Substitutions in a minibinder directed at Arabidopsis Nudix hydrolase 27

The target was chloroplastic Nudix hydrolase 27 from Arabidopsis thaliana, with the sequence: SVALSSPARTVESPPVGYRKNVGICLVSPCRKIFTASKIHIPDTWQMPQGGADEGEDLRNAAFRELREETGVTSAEFIAEIPNWLTYDFPREVKDKLNRKWRTSYKGQAQKWFLFKFTGKEEEINLLGDGTAKPEFKVWSWMLPEQVIEHAVYFKRPVYEHVIKQFNPYFVDEEKDSMNSSKD

The starting binder was a three-helix protein of 65 residues: MRRRRLTPEEARRLLAILLKEGPEALSPEELRALFDAFDENSSAYSTIFAEAYYSAFADDFPPRR

The predicted pose of the binder on its target:
Amino acid sequence: SVALSSPARTVESPPVGYRKNVGICLVSPCRKIFTASKIHIPDTWQMPQGGADEGEDLRNAAFRELREETGVTSAEFIAEIPNWLTYDFPREVKDKLNRKWRTSYKGQAQKWFLFKFTGKEEEINLLGDGTAKPEFKVWSWMLPEQVIEHAVYFKRPVYEHVIKQFNPYFVDEEKDSMNSSKD
Amino acid sequence: MRRRRLTPEEARRLLAILLKEGPEALSPEELRALFDAFDENSSAYSTIFAEAYYSAFADDFPPRR
Repeated sequence: SVALSSPARTVESPPVGYRKNVGICLVSPCRKIFTASKIHIPDTWQMPQGGADEGEDLRNAAFRELREETGVTSAEFIAEIPNWLTYDFPREVKDKLNRKWRTSYKGQAQKWFLFKFTGKEEEINLLGDGTAKPEFKVWSWMLPEQVIEHAVYFKRPVYEHVIKQFNPYFVDEEKDSMNSSKD
Repeated sequence: MRRRRLTPEEARRLLAILLKEGPEALSPEELRALFDAFDENSSAYSTIFAEAYYSAFADDFPPRR
């Protein structure tokens, strides 16, 4: 489940023991979602995501991650999910990851942002902005159900929640746009 | 059954199946071979596999220096 577990401090900090992360749901005007496939693992698709720096505004971290990994700068903030969404590292790998990194994380806590793509597809460049190693080899606009279907198994519940929460916004925005043009 | 070390290509294929379909899609022998490959330490093998494996579960963090 994705229910909030902690009583005390839920708004500003991630739940204790989780690595702070941001996720980006980038939608096209045609209600498709940007996904990309990892360079080193065949057929492994995900929405852009990454760690937030200490002290970094999380919306700014999301814009930065998007730019660094995909080259996209023409994106308009639409919404964010107010809760941290967590996934645990699979049990079989958690201790190995922590030993490798000399950390003690349970998993990742992600703050998710909805951005609307306002550029042209030529802007998308998986070499990014040149500041980080490329992470993706190919990208695609996917329908929401395809995004969930192609997600890695342990991220799928988070992706289902994200897509469910954001769906009314781009449906409502589409309706608002049609309503304001029609009278 | 034969015990063998997975090649990097075999490990990547089993990892992709694991990530997409979950652990039930692999036999117990395949799961063990995959996690043995993950645990075995040669610099080259560990680096290549670790990058693919860790990035599938988490972004690179901390930096590799």

The site on the target included nonpolar and aromatic residues such as Ile41, Val93, Leu97 and Tyr153, alongside the charged Arg19, Lys38, Lys96 and Glu135. All structures and binding changes were predicted computationally, and none was measured.

1. Once phenylalanine 61 was changed to methionine, predicted binding became neither tighter nor weaker. In the binder's tail, methionine retained contact with target Arg19 and Tyr105 and added Phe89 and Trp101, without evident benefit. The starting design was kept.

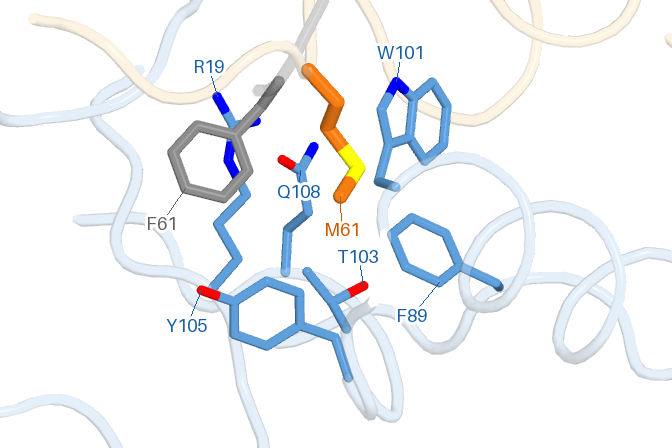
Phenylalanine 61 to methionine near target Arg19, Phe89, Trp101 and Tyr105, with the old side chain gray, the new orange and target residues blue. Only one of the repeated predictions is pictured each time, with dashes for its possible hydrogen bonds; the text follows the consensus of the predictions, so the two can differ.

2. As far as modelled binding went, phenylalanine 57 to tyrosine was neutral and was not retained. Both rings, in helix 3, lay against target Pro90, Val93 and Phe154, with a backbone hydrogen bond to Tyr87. Tyrosine also reached Phe89, and its hydroxyl appeared to be tolerated.

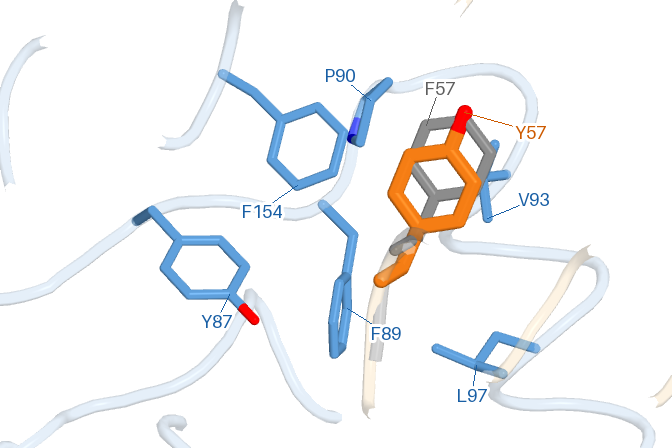
Phenylalanine 57 to tyrosine among target Tyr87, Phe89, Pro90 and Phe154.

3. Following aspartate 39 to glutamine, the target was predicted to be bound less well than by the best design so far. The helix 2 aspartate had formed a salt bridge with target Lys96, which neutral glutamine only grazed. Losing the charge pair probably explained the decline.

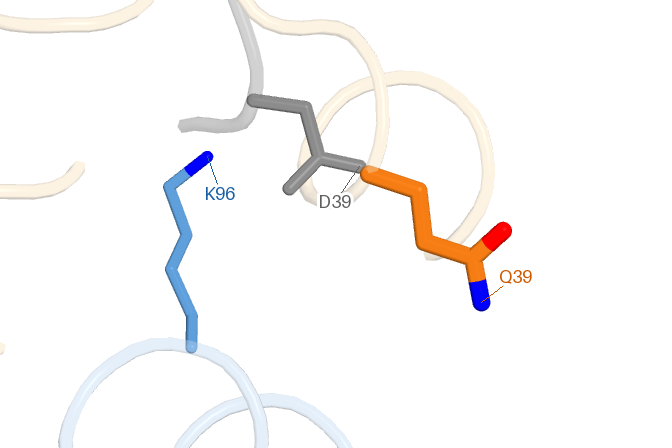
Aspartate 39 to glutamine beside target Lys96.

4. Here leucine 19 to lysine was examined, and computed binding was greatly diminished. In helix 1, leucine had rested against target Ile41 and Val152, its backbone hydrogen-bonded to that of Tyr153. The variant could not be placed reliably, so the cost of putting a charge on this nonpolar patch remained an inference.

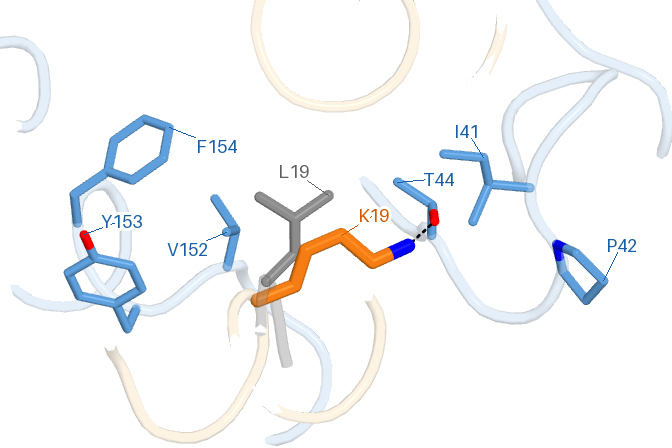
Leucine 19 to lysine near target Ile41, Val152 and Tyr153.

5. Phenylalanine 38 to isoleucine, tyrosine 53 to phenylalanine, tyrosine 54 to histidine and phenylalanine 61 to glutamate together rendered the binder less potent in prediction. Ile38, in helix 2, lost contact with target Lys96, and Glu61 exchanged packing against target Arg19 and Tyr105 for a backbone hydrogen bond to Arg19. Binder positions 53 and 54 kept their partners. Reduced aromatic packing may have mattered, but no substitution was isolated.

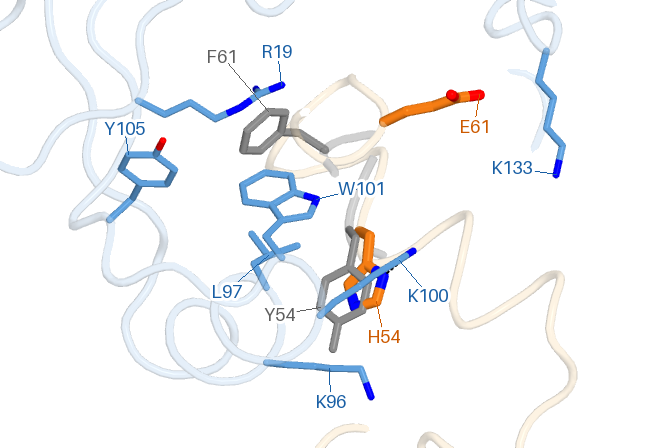
Phenylalanine 61 to glutamate and tyrosine 54 to histidine, with target Arg19, Leu97 and Lys100.

6. The binder bearing leucine 19 to glutamine was predicted to underperform the best design so far. Again, no dependable binding arrangement emerged. Since glutamine is uncharged, the likely problem shared with lysine was the removal of a hydrophobic partner for target Ile41 and Val152.

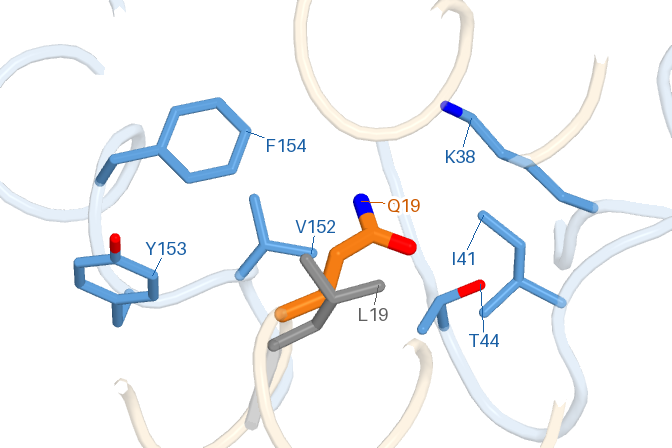
Leucine 19 to glutamine near target Ile41, Val152 and Phe154.

7. Once leucine 15 to phenylalanine, alanine 16 to methionine, phenylalanine 57 to tyrosine and arginine 64 to proline were introduced, expected affinity stayed about level, and none was kept. Binder Met16 gained packing against target Ile41 as positions 15 and 52 lost it, possibly an even exchange. Tyr57 added target Phe89 and Leu97, while binder position 64 remained unengaged.

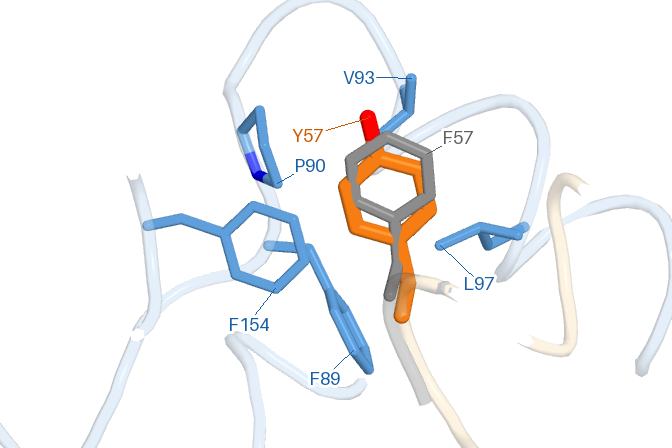
Phenylalanine 57 to tyrosine with target Phe89, Val93 and Leu97.

8. For predicted binding, combining proline 23 to valine, aspartate 39 to glutamate, alanine 50 to histidine and aspartate 60 to arginine was detrimental. Val23 lost a loop contact with target Tyr153, Glu39 preserved the bridge to target Lys96, and His50 scarcely reached target Lys100. Arg60 left target Arg19 for salt bridges with Glu65 and Glu68, but approached the target's Arg64. Repulsion or lost packing may have outweighed the new pairs.

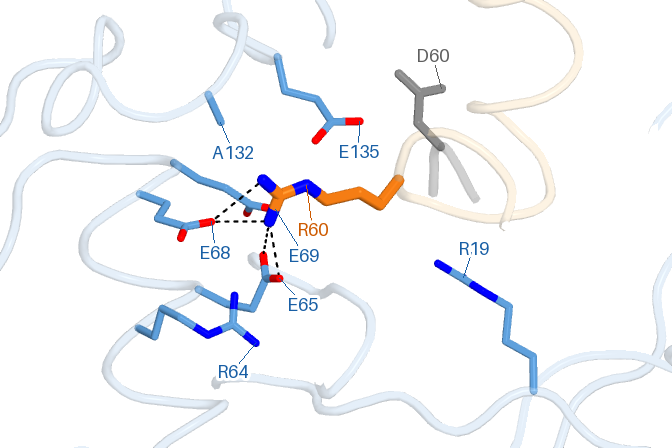
Aspartate 60 to arginine near target Arg19, Arg64, Glu65 and Glu68.

9. Following phenylalanine 38 to serine, aspartate 39 to glutamate, aspartate 59 to serine and phenylalanine 61 to leucine, modelled binding worsened. Helix 2 made polar contacts with target Lys96 but no longer packed against it or Glu92. In the tail, Ser59 hydrogen-bonded to target Lys38, Gln46 and Glu135, and Leu61 moved to target Trp101. The looser helix was one plausible cause.

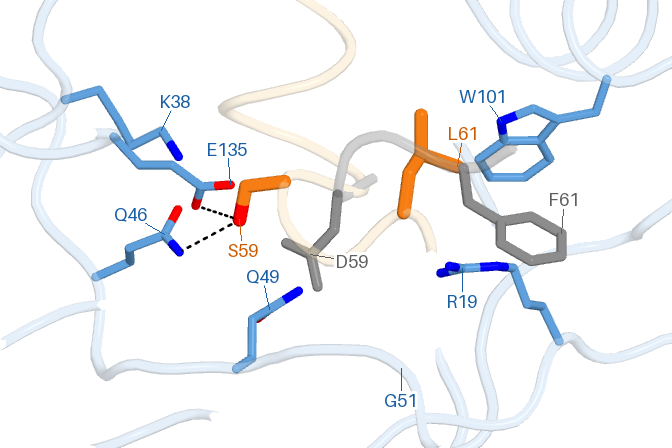
Aspartate 59 to serine and phenylalanine 61 to leucine, with target Lys38, Gln46, Trp101 and Glu135.

10. Here leucine 19 to histidine, phenylalanine 57 to methionine, aspartate 59 to serine and phenylalanine 61 to leucine were examined. Predicted binding fell sharply, and the complex was too uncertain for contacts to explain why. Replacing binder Leu19 was a reasonable suspect, given designs 4 and 6, although the other substitutions could have contributed.

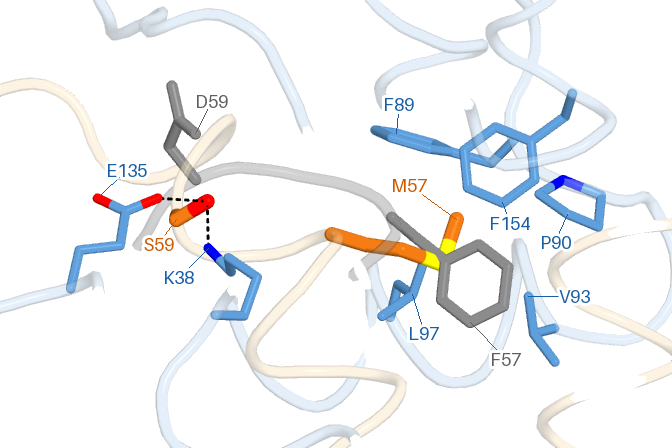
Phenylalanine 57 to methionine and aspartate 59 to serine, with target Lys38, Phe89 and Phe154.

11. Phenylalanine 57 to isoleucine left the binder about equally potent in prediction and was not adopted. Isoleucine kept the backbone bond to target Tyr87 and contact with Pro90 and Phe154, trading Val93 for Phe89. Hydrophobic bulk thus seemed sufficient here, with or without a ring.

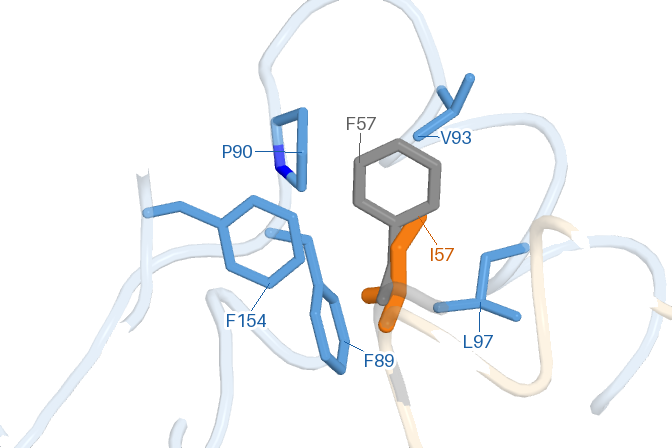
Phenylalanine 57 to isoleucine among target Phe89, Pro90, Val93 and Phe154.

12. The binder bearing leucine 18 to phenylalanine outperformed the starting design in computed binding and became the best design so far. Leucine, in helix 1, had only brushed target Tyr153, whereas phenylalanine lay against Pro90, Glu92 and Tyr153, suggesting that the larger ring filled unused space. Elsewhere, binder Asp59 gained a salt bridge to target Lys155, and binder Lys20 lost one to target Asp43.

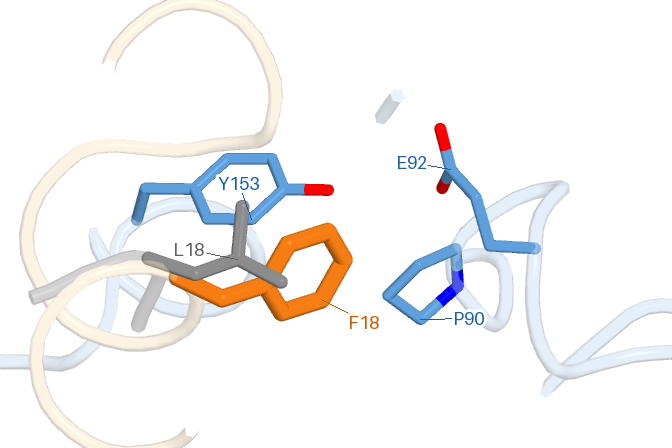
Leucine 18 to phenylalanine beside target Pro90, Glu92 and Tyr153.

13. Once glycine 22 to aspartate, isoleucine 48 to proline, aspartate 59 to serine and arginine 64 to leucine were added to the Phe18 design, predicted binding became much weaker. Pro48 largely lost contact with target His40 and, lacking an amide hydrogen, may have disturbed helix 3. Ser59 gave up salt bridges to target Lys38 and Lys155, while binder positions 22 and 64 stayed peripheral. These effects could not be separated.

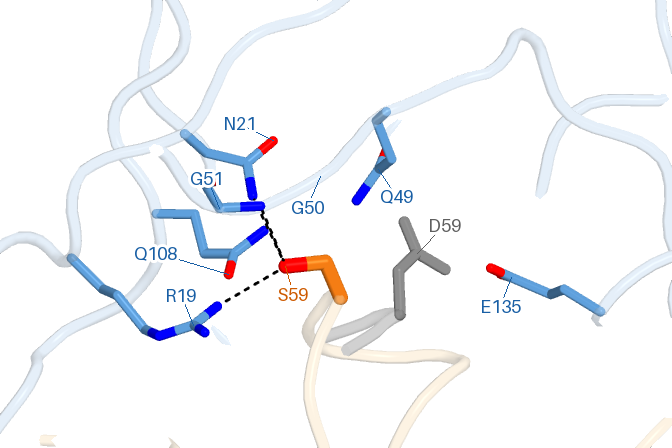
Aspartate 59 to serine near target Arg19, Gln49, Gly50 and Gln108.

14. As far as expected affinity went, phenylalanine 61 to methionine was neutral in the Phe18 design and was set aside. Phenylalanine had here touched target Lys100 and Trp101, and methionine kept only Trp101. The change of partners since design 1 suggested an adaptable tail.

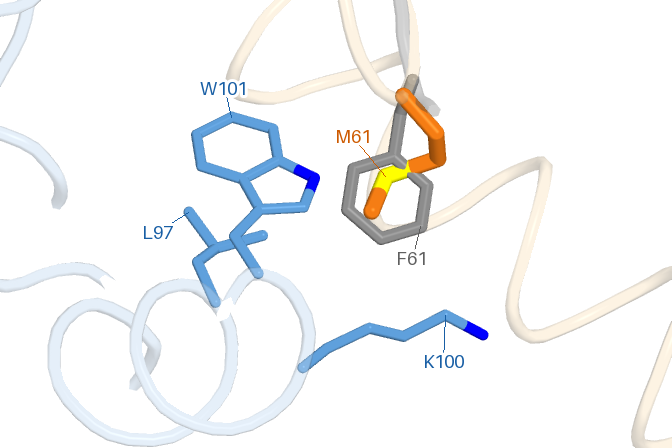
Phenylalanine 61 to methionine with target Leu97, Lys100 and Trp101.

15. Following glutamate 21 to tyrosine, glycine 22 to tryptophan, aspartate 60 to asparagine and arginine 64 to glutamine, predicted binding was far poorer than for the best design so far. No trustworthy placement was obtained. Asparagine could not have preserved the aspartate's salt bridge to target Arg19, and bulky rings might have strained the turn after helix 1, but neither cause was established.

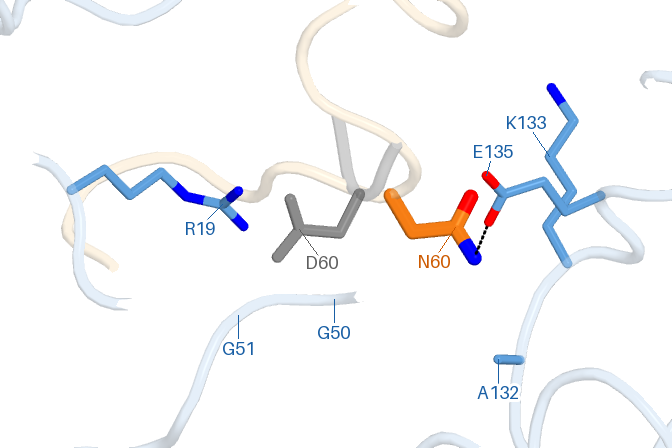
Aspartate 60 to asparagine near target Arg19, Gly50 and Gly51.

16. Here tyrosine 53 to phenylalanine, aspartate 59 to glycine, phenylalanine 61 to methionine and arginine 65 to glutamine were examined. Modelled binding was enhanced, and all four were kept. Phe53, in helix 3, settled against target Val93 and Leu97, whereas tyrosine had lacked a stable contact in the Phe18 design. Gly59 hydrogen-bonded through its backbone to target Gln46, sacrificing salt bridges but removing a negative charge near target Glu135. Binder Met61 and Gln65 made only glancing contacts. Better packing and less repulsion may have helped, although no single substitution could be credited.

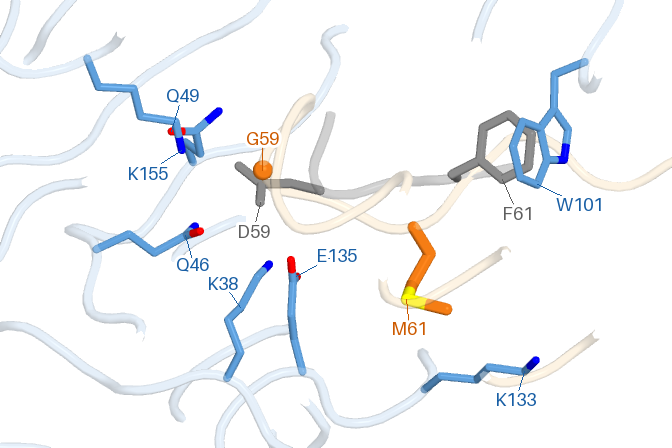
Aspartate 59 to glycine and phenylalanine 61 to methionine, with target Gln46, Trp101, Lys133 and Glu135.

Design 16, which also carried Phe18, was the best overall, with a confidently modelled interface and far better predicted binding than the start. Its sequence was: MRRRRLTPEEARRLLAIFLKEGPEALSPEELRALFDAFDENSSAYSTIFAEAFYSAFAGDMPPRQ

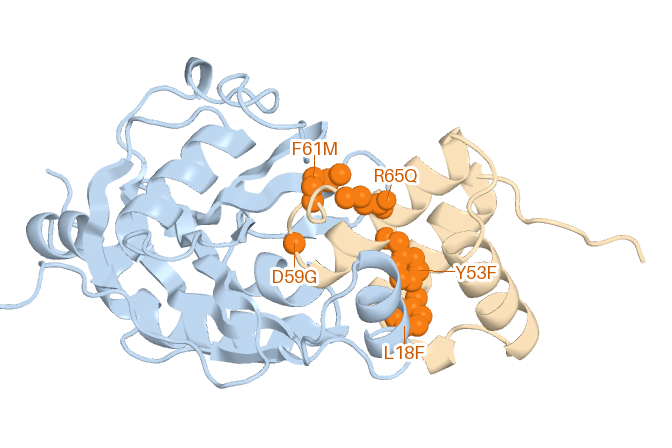
The final complex, with the target pale blue, the binder pale orange and side chains differing from the start as orange spheres.

Overall, the predictions favored a broad hydrophobic face on the binder: leucine at 19 against target Ile41 and Val152, phenylalanine at 18 against target Pro90 and Tyr153, and a bulky aromatic or aliphatic residue at 57 against target Phe154. They also favored an acidic residue at 39, opposite target Lys96. Support for binder Phe38, Phe53, Gly59 and Asp60 came only from combined substitutions, while position 61 accepted phenylalanine and methionine equally. The predictions argued against polar residues at 19 and neutralizing 39 and, less certainly, against proline at 48 or large rings at 21 and 22.